A glutamate sits among the leucine, valine and isoleucine side chains of one helix in this target, an AHH domain-containing protein from Acinetobacter. That helix and nearby loops offer a mix of greasy and polar surface to the binder, a 115-residue nanobody.

Target sequence: MVWIDPFGLTCKSWLAKALDAGHTIPSDMTRPHGHHIVFKGKFEKTAYAPYVNKSKSILKKYGIDPVNDPANLMIANNGQGVHTVENAKKVSVELTKADREISSAVKCEQITVAQSKVLMRAELQIIGQKFLEVIDNGFVA

Starting nanobody: QVQLVESGGGLVQAGGSLRLSCAASGFTSPILYMAWYRQAPGKEREWVAAIYTFIDSTKYADSVKGRFTISRDNAKNTVYLQMNSLKPEDTAVYYCYVLDLNQYWGQGTQVTVSA

This is the structural model for those sequences.
Amino acid sequence: MVWIDPFGLTCKSWLAKALDAGHTIPSDMTRPHGHHIVFKGKFEKTAYAPYVNKSKSILKKYGIDPVNDPANLMIANNGQGVHTVENAKKVSVELTKADREISSAVKCEQITVAQSKVLMRAELQIIGQKFLEVIDNGFVA
Amino acid sequence: QVQLVESGGGLVQAGGSLRLSCAASGFTSPILYMAWYRQAPGKEREWVAAIYTFIDSTKYADSVKGRFTISRDNAKNTVYLQMNSLKPEDTAVYYCYVLDLNQYWGQGTQVTVSA
Repeated sequence: MVWIDPFGLTCKSWLAKALDAGHTIPSDMTRPHGHHIVFKGKFEKTAYAPYVNKSKSILKKYGIDPVNDPANLMIANNGQGVHTVENAKKVSVELTKADREISSAVKCEQITVAQSKVLMRAELQIIGQKFLEVIDNGFVA
Repeated sequence: QVQLVESGGGLVQAGGSLRLSCAASGFTSPILYMAWYRQAPGKEREWVAAIYTFIDSTKYADSVKGRFTISRDNAKNTVYLQMNSLKPEDTAVYYCYVLDLNQYWGQGTQVTVSA
């Protein structure tokens, strides 16, 4: 059943927001949930903090709100065990590599700032697939 | 009108090679990123390889690293996937993906690797 809020996304779950953004639920997924690729909330304060806070600063640099932006969402099974310090580190390392490459391209005028934001959004989705083992049918901008 | 035309799929024995092509046309904004995804029957579509169009920066899924090579022809907006040392688990429909300010998918080309 599809629910349409007359003003859009104001009351939607993270799963609904991911679906609206163009993610699809894999046919064999039994407990689909919307999942943040760069973790949020409680993960900012513990052993996760160095990695999550670095990742958040990179996202914000490219205009990506770590909480609300659909680029930081994907669909994964609930209870899949994805919220590990090791995964937070892997995400941080890959975002840092992407930031170095994309920011260099902006600095050398190979791409614009607007284009860099589109690229980082795509990179974030690939990083999520790579380390959260969730197949993504694409993010529709 | 944007069009993505994949070609080069087919049937090949394990250990063999195939070269996929995707010709991209009709784009009104610069293409930023080109990639290949694949989907086996009953499975999820998965990312395989990607290339940034403004530099030769390439990335690969771990399952294909060292066996597959993504490349492109800058003048023709065409991306290639050279697939070597093919295995039966590489059997899938392979989809071209292109990013400008929007994302676009090809119709797919079948790759079948027999034991």

Numbering runs sequentially along each chain, with no antibody scheme. All structures and outcomes here were computed, and no affinity was measured. Each candidate was made from, and compared with, the best design up to that point, called the template. Mutations were always in the binder.

## Candidate 1: position 54

Serine went in place of Phe54, a CDR2 residue that lay against target Ala105, Gln110, Ile111 and Leu119, its backbone hydrogen-bonded to Gln110. Predicted binding fell sharply. No reliable binding pose emerged, probably because serine is too small and polar to cover this largely hydrophobic patch.

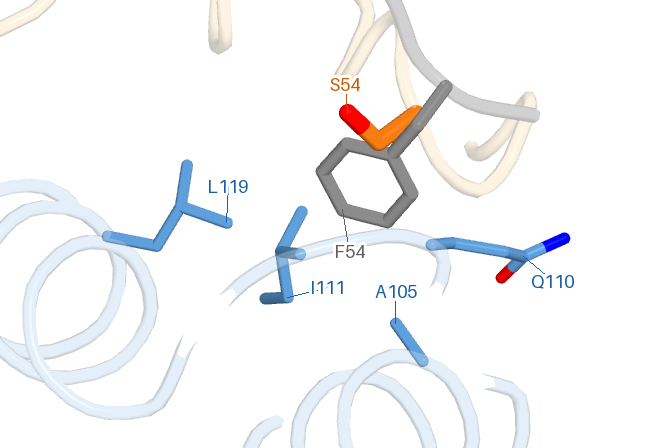
Serine (orange) in place of Phe54 (gray), with target Ala105, Gln110, Ile111 and Leu119 in blue. Throughout, dashed lines are the polar contacts of just the one model drawn; the text counts only contacts that most of the models share.

## Candidate 2: positions 102 and 103

This candidate had glycine in place of Asn102 and aspartate in place of Gln103, CDR3 residues with no consistent target contact. The pair was neutral for predicted binding and was not kept. Neither replacement found a steady partner, which likely explains the indifference.

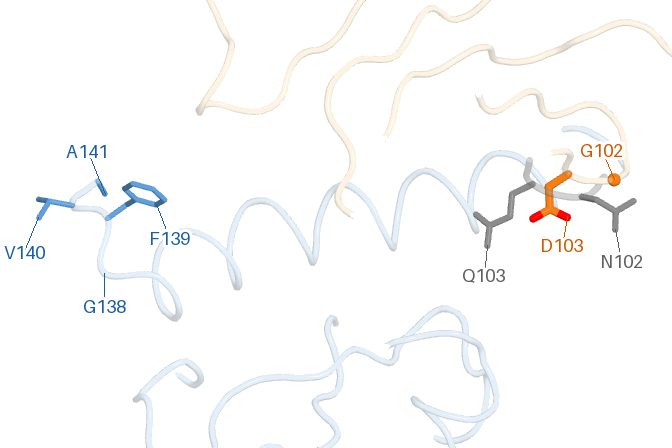
Glycine in place of Asn102 and aspartate in place of Gln103, with target residues Gly138 to Ala141.

## Candidate 3: positions 33 and 52

Asparagine went in place of Tyr33 in CDR1, which touched target Ile126, and aspartate in place of Tyr52 in CDR2, which met target Glu101 and hydrogen-bonded to Glu123. Together they shifted modelled binding strongly for the worse, leaving no trustworthy pose. Aspartate could be repelled by those glutamates, though the mutations cannot be separated here.

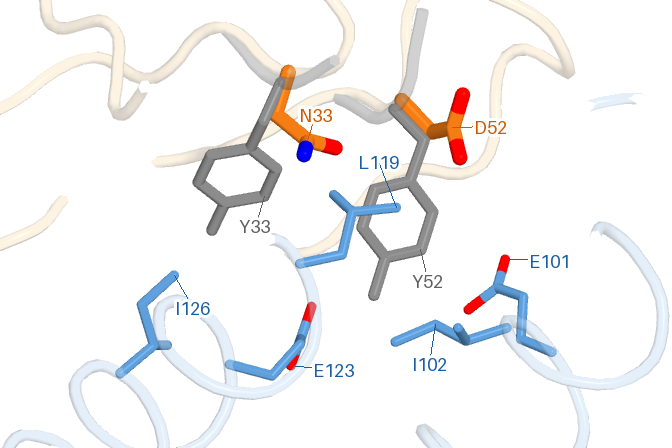
Asparagine in place of Tyr33 and aspartate in place of Tyr52, overlaid on the template's pose with target Glu101, Glu123 and Ile126.

## Candidate 4: position 101

Valine went in place of Leu101, a CDR3 residue that only grazed target Val118. Predicted binding went up, and this became the template. Valine likewise just brushed Val118, so local contacts don't explain the gain. Elsewhere, binder Tyr37 gained a hydrogen bond to target Gln129, and both it and binder Arg45 reached target Ile135.

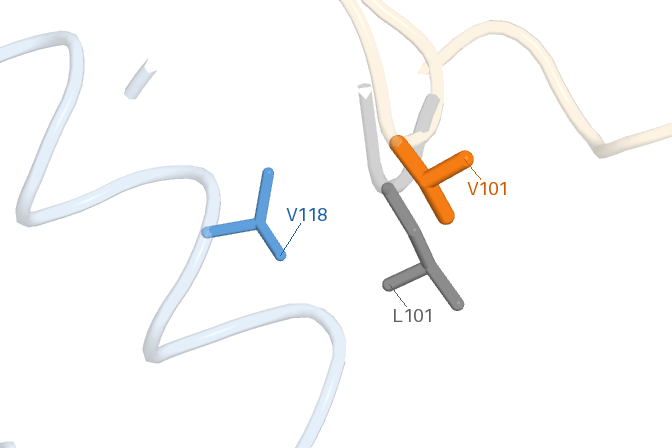
Valine in place of Leu101, with target Val118.

## Candidate 5: position 52

Here valine went in place of Tyr52, which rested on target Glu101 and Leu119 and hydrogen-bonded to Glu123. The mutation was highly unfavorable for predicted binding. The complex had no dependable pose, presumably because valine lacks both the ring's reach and its hydroxyl.

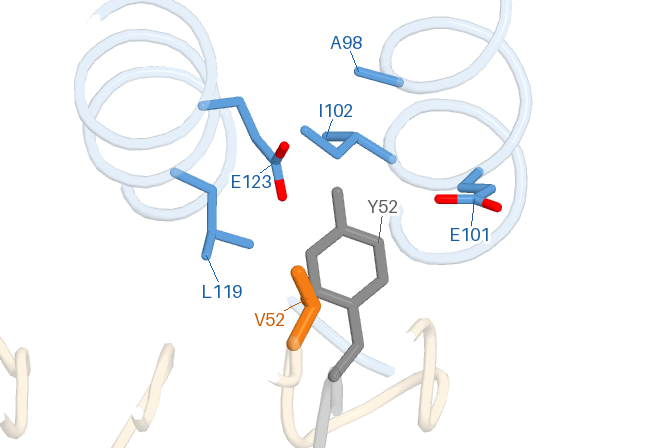
Valine in place of Tyr52, with target Glu101, Leu119 and Glu123.

## Candidate 6: position 33

Isoleucine went in place of Tyr33, which now touched target Leu119 and Ile126. In the template, this left modelled binding about where it was, and it was not adopted. Isoleucine held only Leu119. The pose moved, losing binder Tyr37's contacts but adding a salt bridge from binder Lys43 to target Asp28. The ring at 33 appeared dispensable.

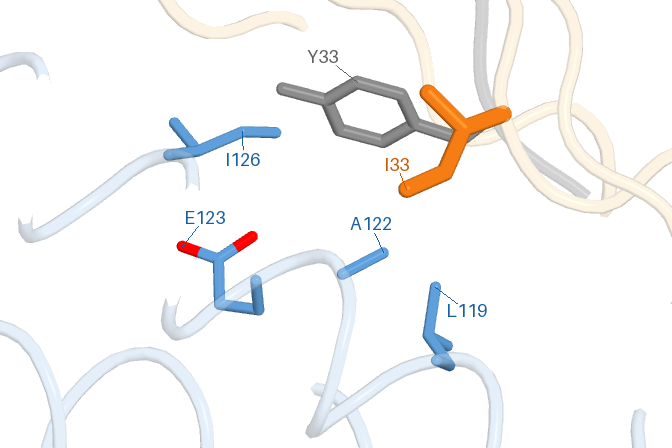
Isoleucine in place of Tyr33, with target Leu119 and Ile126.

## Candidate 7: positions 52 and 54

Phenylalanine went in place of Tyr52, the hydrogen-bond partner of target Glu123, and serine in place of Phe54, which covered the patch around target Ile111. Predicted binding went down. In a shifted pose, Phe52 lay against target Leu119, Glu123 and Ile126 without the hydrogen bond, while Ser54 hardly reached its patch. The drop was smaller than with serine alone earlier, perhaps because new framework bonds to target His23, Ser27 and Asp28 compensated.

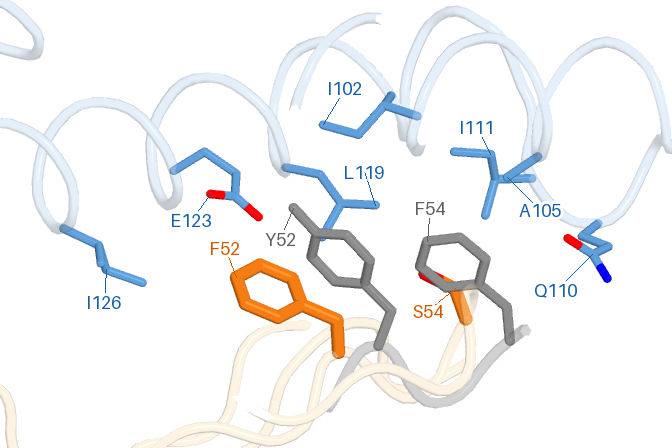
Phenylalanine in place of Tyr52 and serine in place of Phe54, with target Ile111, Leu119, Glu123 and Ile126.

## Candidate 8: positions 30 and 101

Lysine went in place of Pro30 in CDR1, and leucine back in place of Val101. The old residues skimmed target Gln115 and Val118, respectively. The combination was neutral for computed binding, so the template stood. Lys30 hydrogen-bonded to the target's Gln110 backbone and Leu101 met Gln115, but the pose slid and binder Tyr37 lost its contacts. Gains and losses may have cancelled.

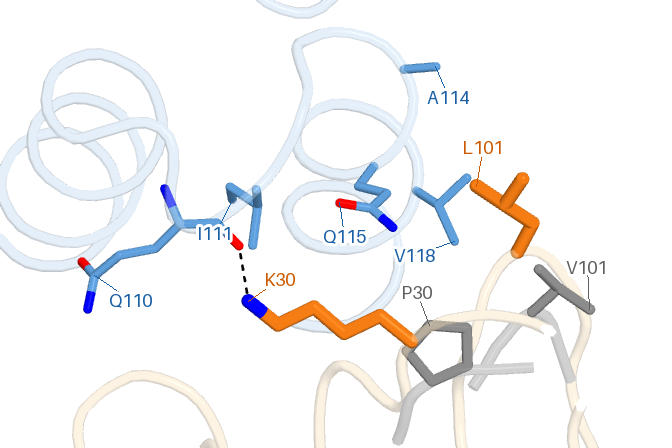
Lysine in place of Pro30 and leucine in place of Val101, with target Gln110, Gln115 and Val118.

## Candidate 9: position 54

Proline went in place of Phe54, the ring spanning target Ala105, Gln110, Ile111 and Leu119. It shifted predicted binding unfavorably. The pose changed somewhat, and proline retained only Ile111, without the backbone hydrogen bond to Gln110. Being nonpolar was apparently not enough for a residue this small, and proline also constrains the loop.

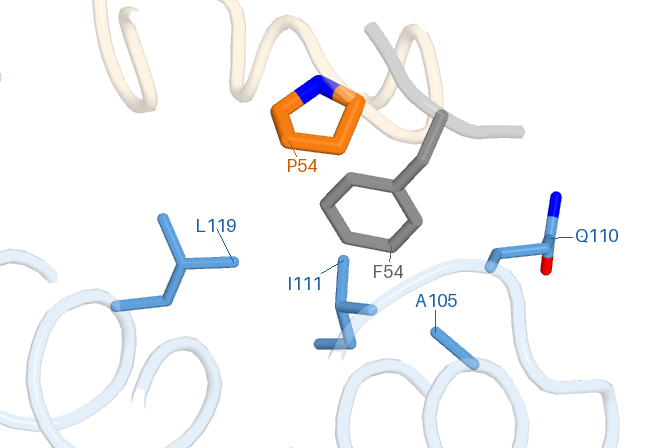
Proline in place of Phe54, with target Ala105, Gln110, Ile111 and Leu119.

## Candidate 10: positions 32 and 33

In CDR1, valine went in place of Leu32, which touched target Gln115 and Leu119, and glutamine in place of Tyr33, which touched Leu119 and Ile126. Modelled binding rose, making this the new template. Val32 settled against target Ile111 and Gln115, and Gln33 against Leu119. Binder Tyr37 lost its contacts, while binder Pro30 and Gly42 gained backbone hydrogen bonds to target Gln115 and Ser27, respectively. Smaller side chains may have allowed a better seating, but neither mutation can be credited alone.

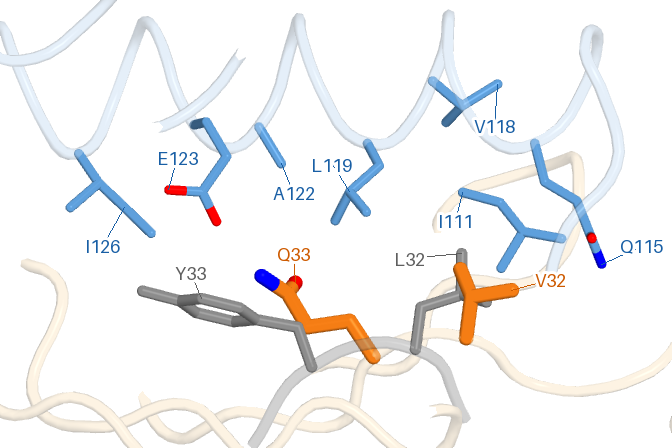
Valine in place of Leu32 and glutamine in place of Tyr33, with target Ile111, Gln115, Leu119 and Ile126.

## Candidate 11: position 99

Lysine went in place of Leu99, a CDR3 residue nestled against target Val118 and Leu119. This was very unfavorable for predicted binding, and no convincing pose remained. The likely cost was giving up a good hydrophobic fit and putting a charge against nonpolar side chains.

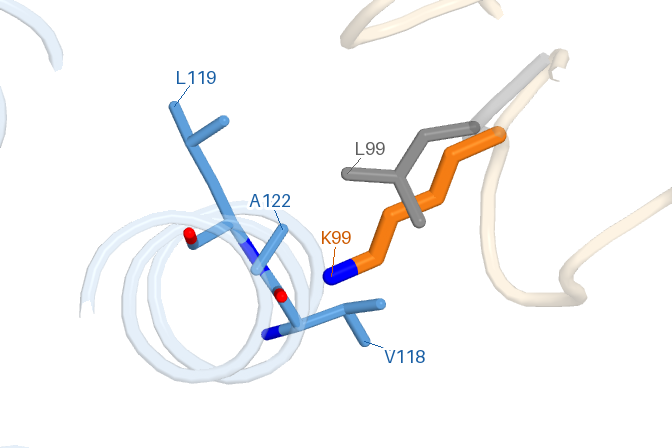
Lysine in place of Leu99, overlaid on the template's pose with target Val118, Leu119 and Ala122.

## Candidate 12: position 30

Leucine went in place of Pro30, whose backbone hydrogen-bonded to target Gln115. It left expected binding essentially unchanged and was not carried forward. Leucine made the same bond, which suggests that the main chain mattered more than the side chain here.

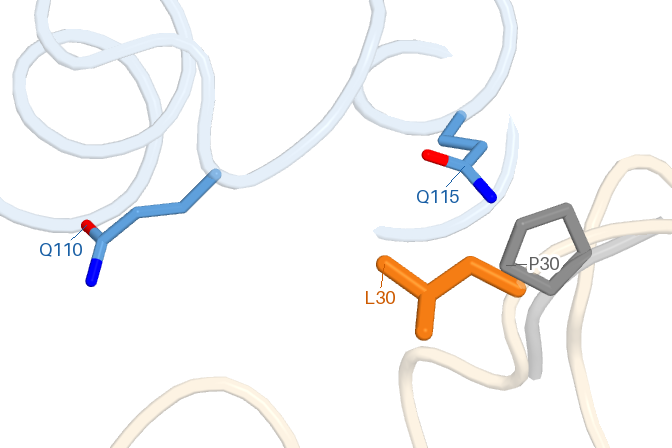
Leucine in place of Pro30, with target Gln110 and Gln115.

## Candidate 13: positions 54 and 99

Isoleucine went in place of Phe54, then on target Ala105, Ile111 and Leu119, and glutamate in place of Leu99, on Val118 and Leu119. Predicted binding dropped steeply, with no credible pose. Losing the ring and placing a charge on a greasy surface could each have hurt, and their shares are unknown.

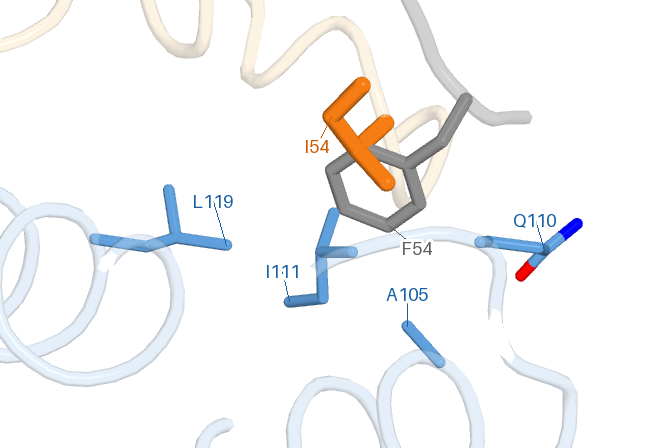
Isoleucine in place of Phe54, with target Ala105, Gln110, Ile111 and Leu119.

## Candidate 14: positions 54 and 97

Tryptophan went in place of Phe54, which contacted target Ala105, Ile111 and Leu119 and bonded through its backbone to Gln110. Arginine went in place of Tyr97, at the start of CDR3, which grazed target Ala122. The pair was favorable for predicted binding and entered the template. Trp54 lay across Ala105, Gln110, Ile111 and Leu119, without the backbone bond, while Arg97 still only grazed Ala122. Broader coverage by the larger ring is a plausible cause, although tryptophan was never tested alone.

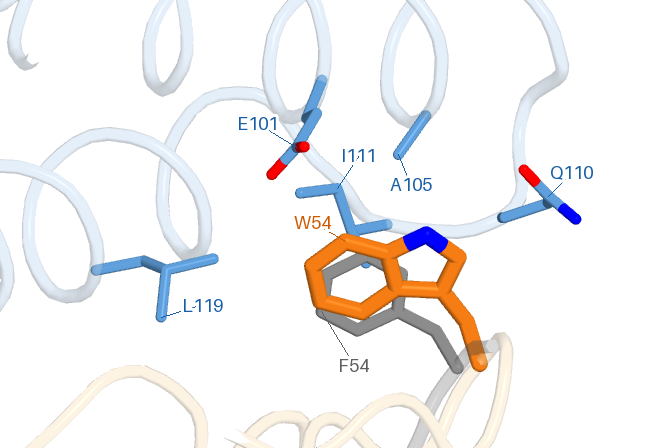
Tryptophan in place of Phe54, with target Ala105, Gln110, Ile111 and Leu119.

## Candidate 15: positions 52 and 59

Asparagine went in place of Tyr52, which touched target Leu119 and hydrogen-bonded to Glu123, and histidine in place of Lys59, the CDR2 residue salt-bridged to that glutamate. They moved modelled binding far in the unfavorable direction. The nanobody docked differently, with Asn52 against Leu119 and His59 hydrogen-bonded to Glu123 and touching Ile126. Histidine, usually uncharged, probably could not replace the combined hold of tyrosine and lysine.

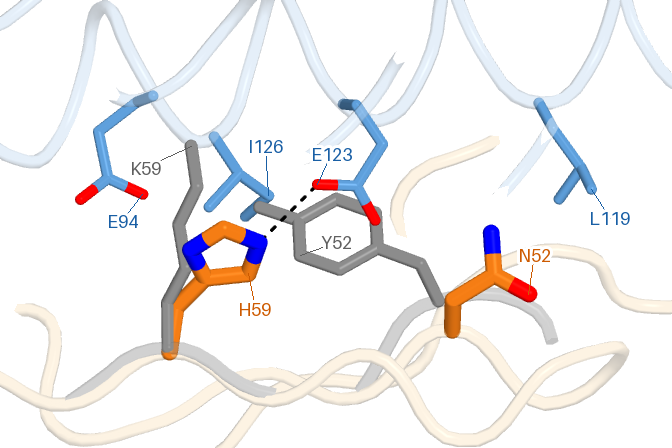
Asparagine in place of Tyr52 and histidine in place of Lys59, with the template overlaid on the new pose beside target Leu119, Glu123 and Ile126.

## Candidate 16: positions 52 and 100

Aspartate went in place of Tyr52, still on target Leu119 and Glu123, and isoleucine in place of Asp100, a CDR3 residue in slight contact with target Gln115 and Val118. Computed binding fell a long way, and the pose could not be assigned with confidence. An acid facing Glu123 is the likelier cause, given the other results at 52, but isoleucine's effect was not isolated.

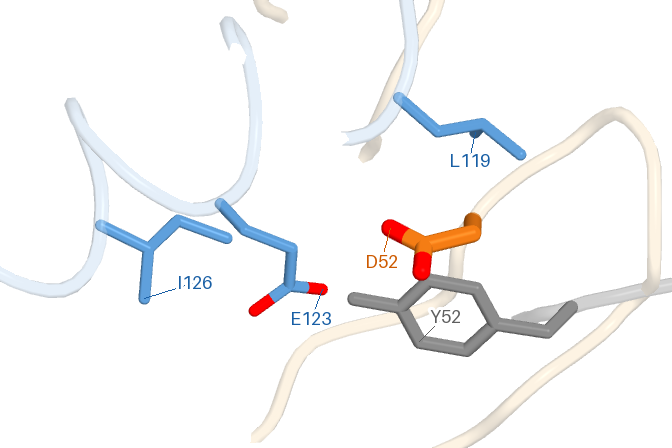
Aspartate in place of Tyr52, with target Leu119, Glu123 and Ile126.

## Candidate 17: position 99

Proline went in place of Leu99, which sat against target Val118 and Leu119. It was strongly unfavorable for predicted binding. Proline touched target Ala122 instead, and the displaced binder lost its hydrogen bonds to target Gln115, Ser27 and His23, despite new polar contacts elsewhere. As with lysine, leucine's hydrophobic fit was probably missed, and proline may also have distorted CDR3.

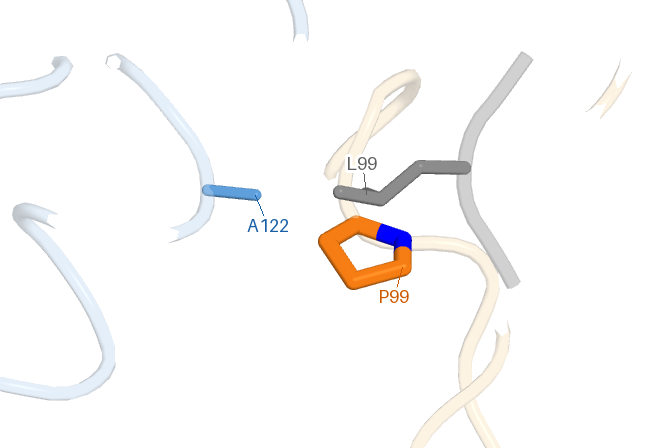
Proline in place of Leu99, with the template overlaid on the new pose beside target Ala122.

## What the target wants

Candidate 14 was the best design overall, with a confidently modelled interface and far better predicted binding than the start. It carried Val32, Gln33, Trp54, Arg97 and Val101.

Final nanobody: QVQLVESGGGLVQAGGSLRLSCAASGFTSPIVQMAWYRQAPGKEREWVAAIYTWIDSTKYADSVKGRFTISRDNAKNTVYLQMNSLKPEDTAVYYCRVLDVNQYWGQGTQVTVSA

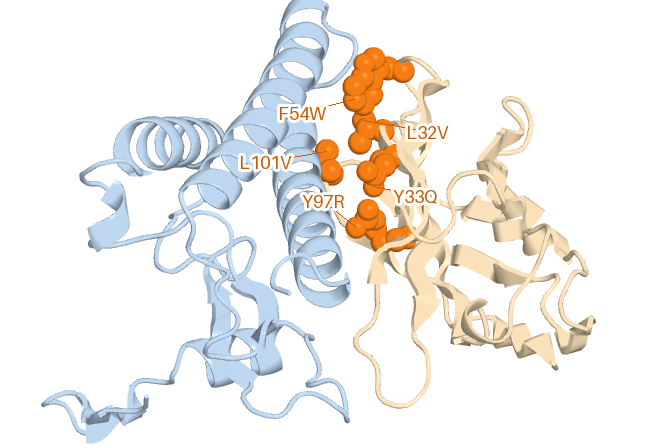
The final complex, with the target in pale blue, the binder in pale orange and side chains changed from the start as orange spheres.

The predictions favored a large aromatic at binder position 54 over target Ala105, Ile111 and Leu119, and leucine at 99 against target Val118 and Leu119. They also favored tyrosine at 52, with its ring on target Leu119 and its hydroxyl available to Glu123. Lys59 supplied a salt bridge to the same glutamate, though it was never changed alone.

In CDR1, the smaller Val32 and Gln33 were favored as a pair. Framework contacts completed the modelled interface, with binder Trp47 on target Ile126, Gly42 bonded to Ser27 and Glu44 to His23, but these positions went untested. Binder positions 30, 102 and 103 appeared tolerant.

The changes to avoid, by these predictions, were small residues at 54, charge or proline at 99, and replacing Tyr52, particularly with a short or acidic side chain.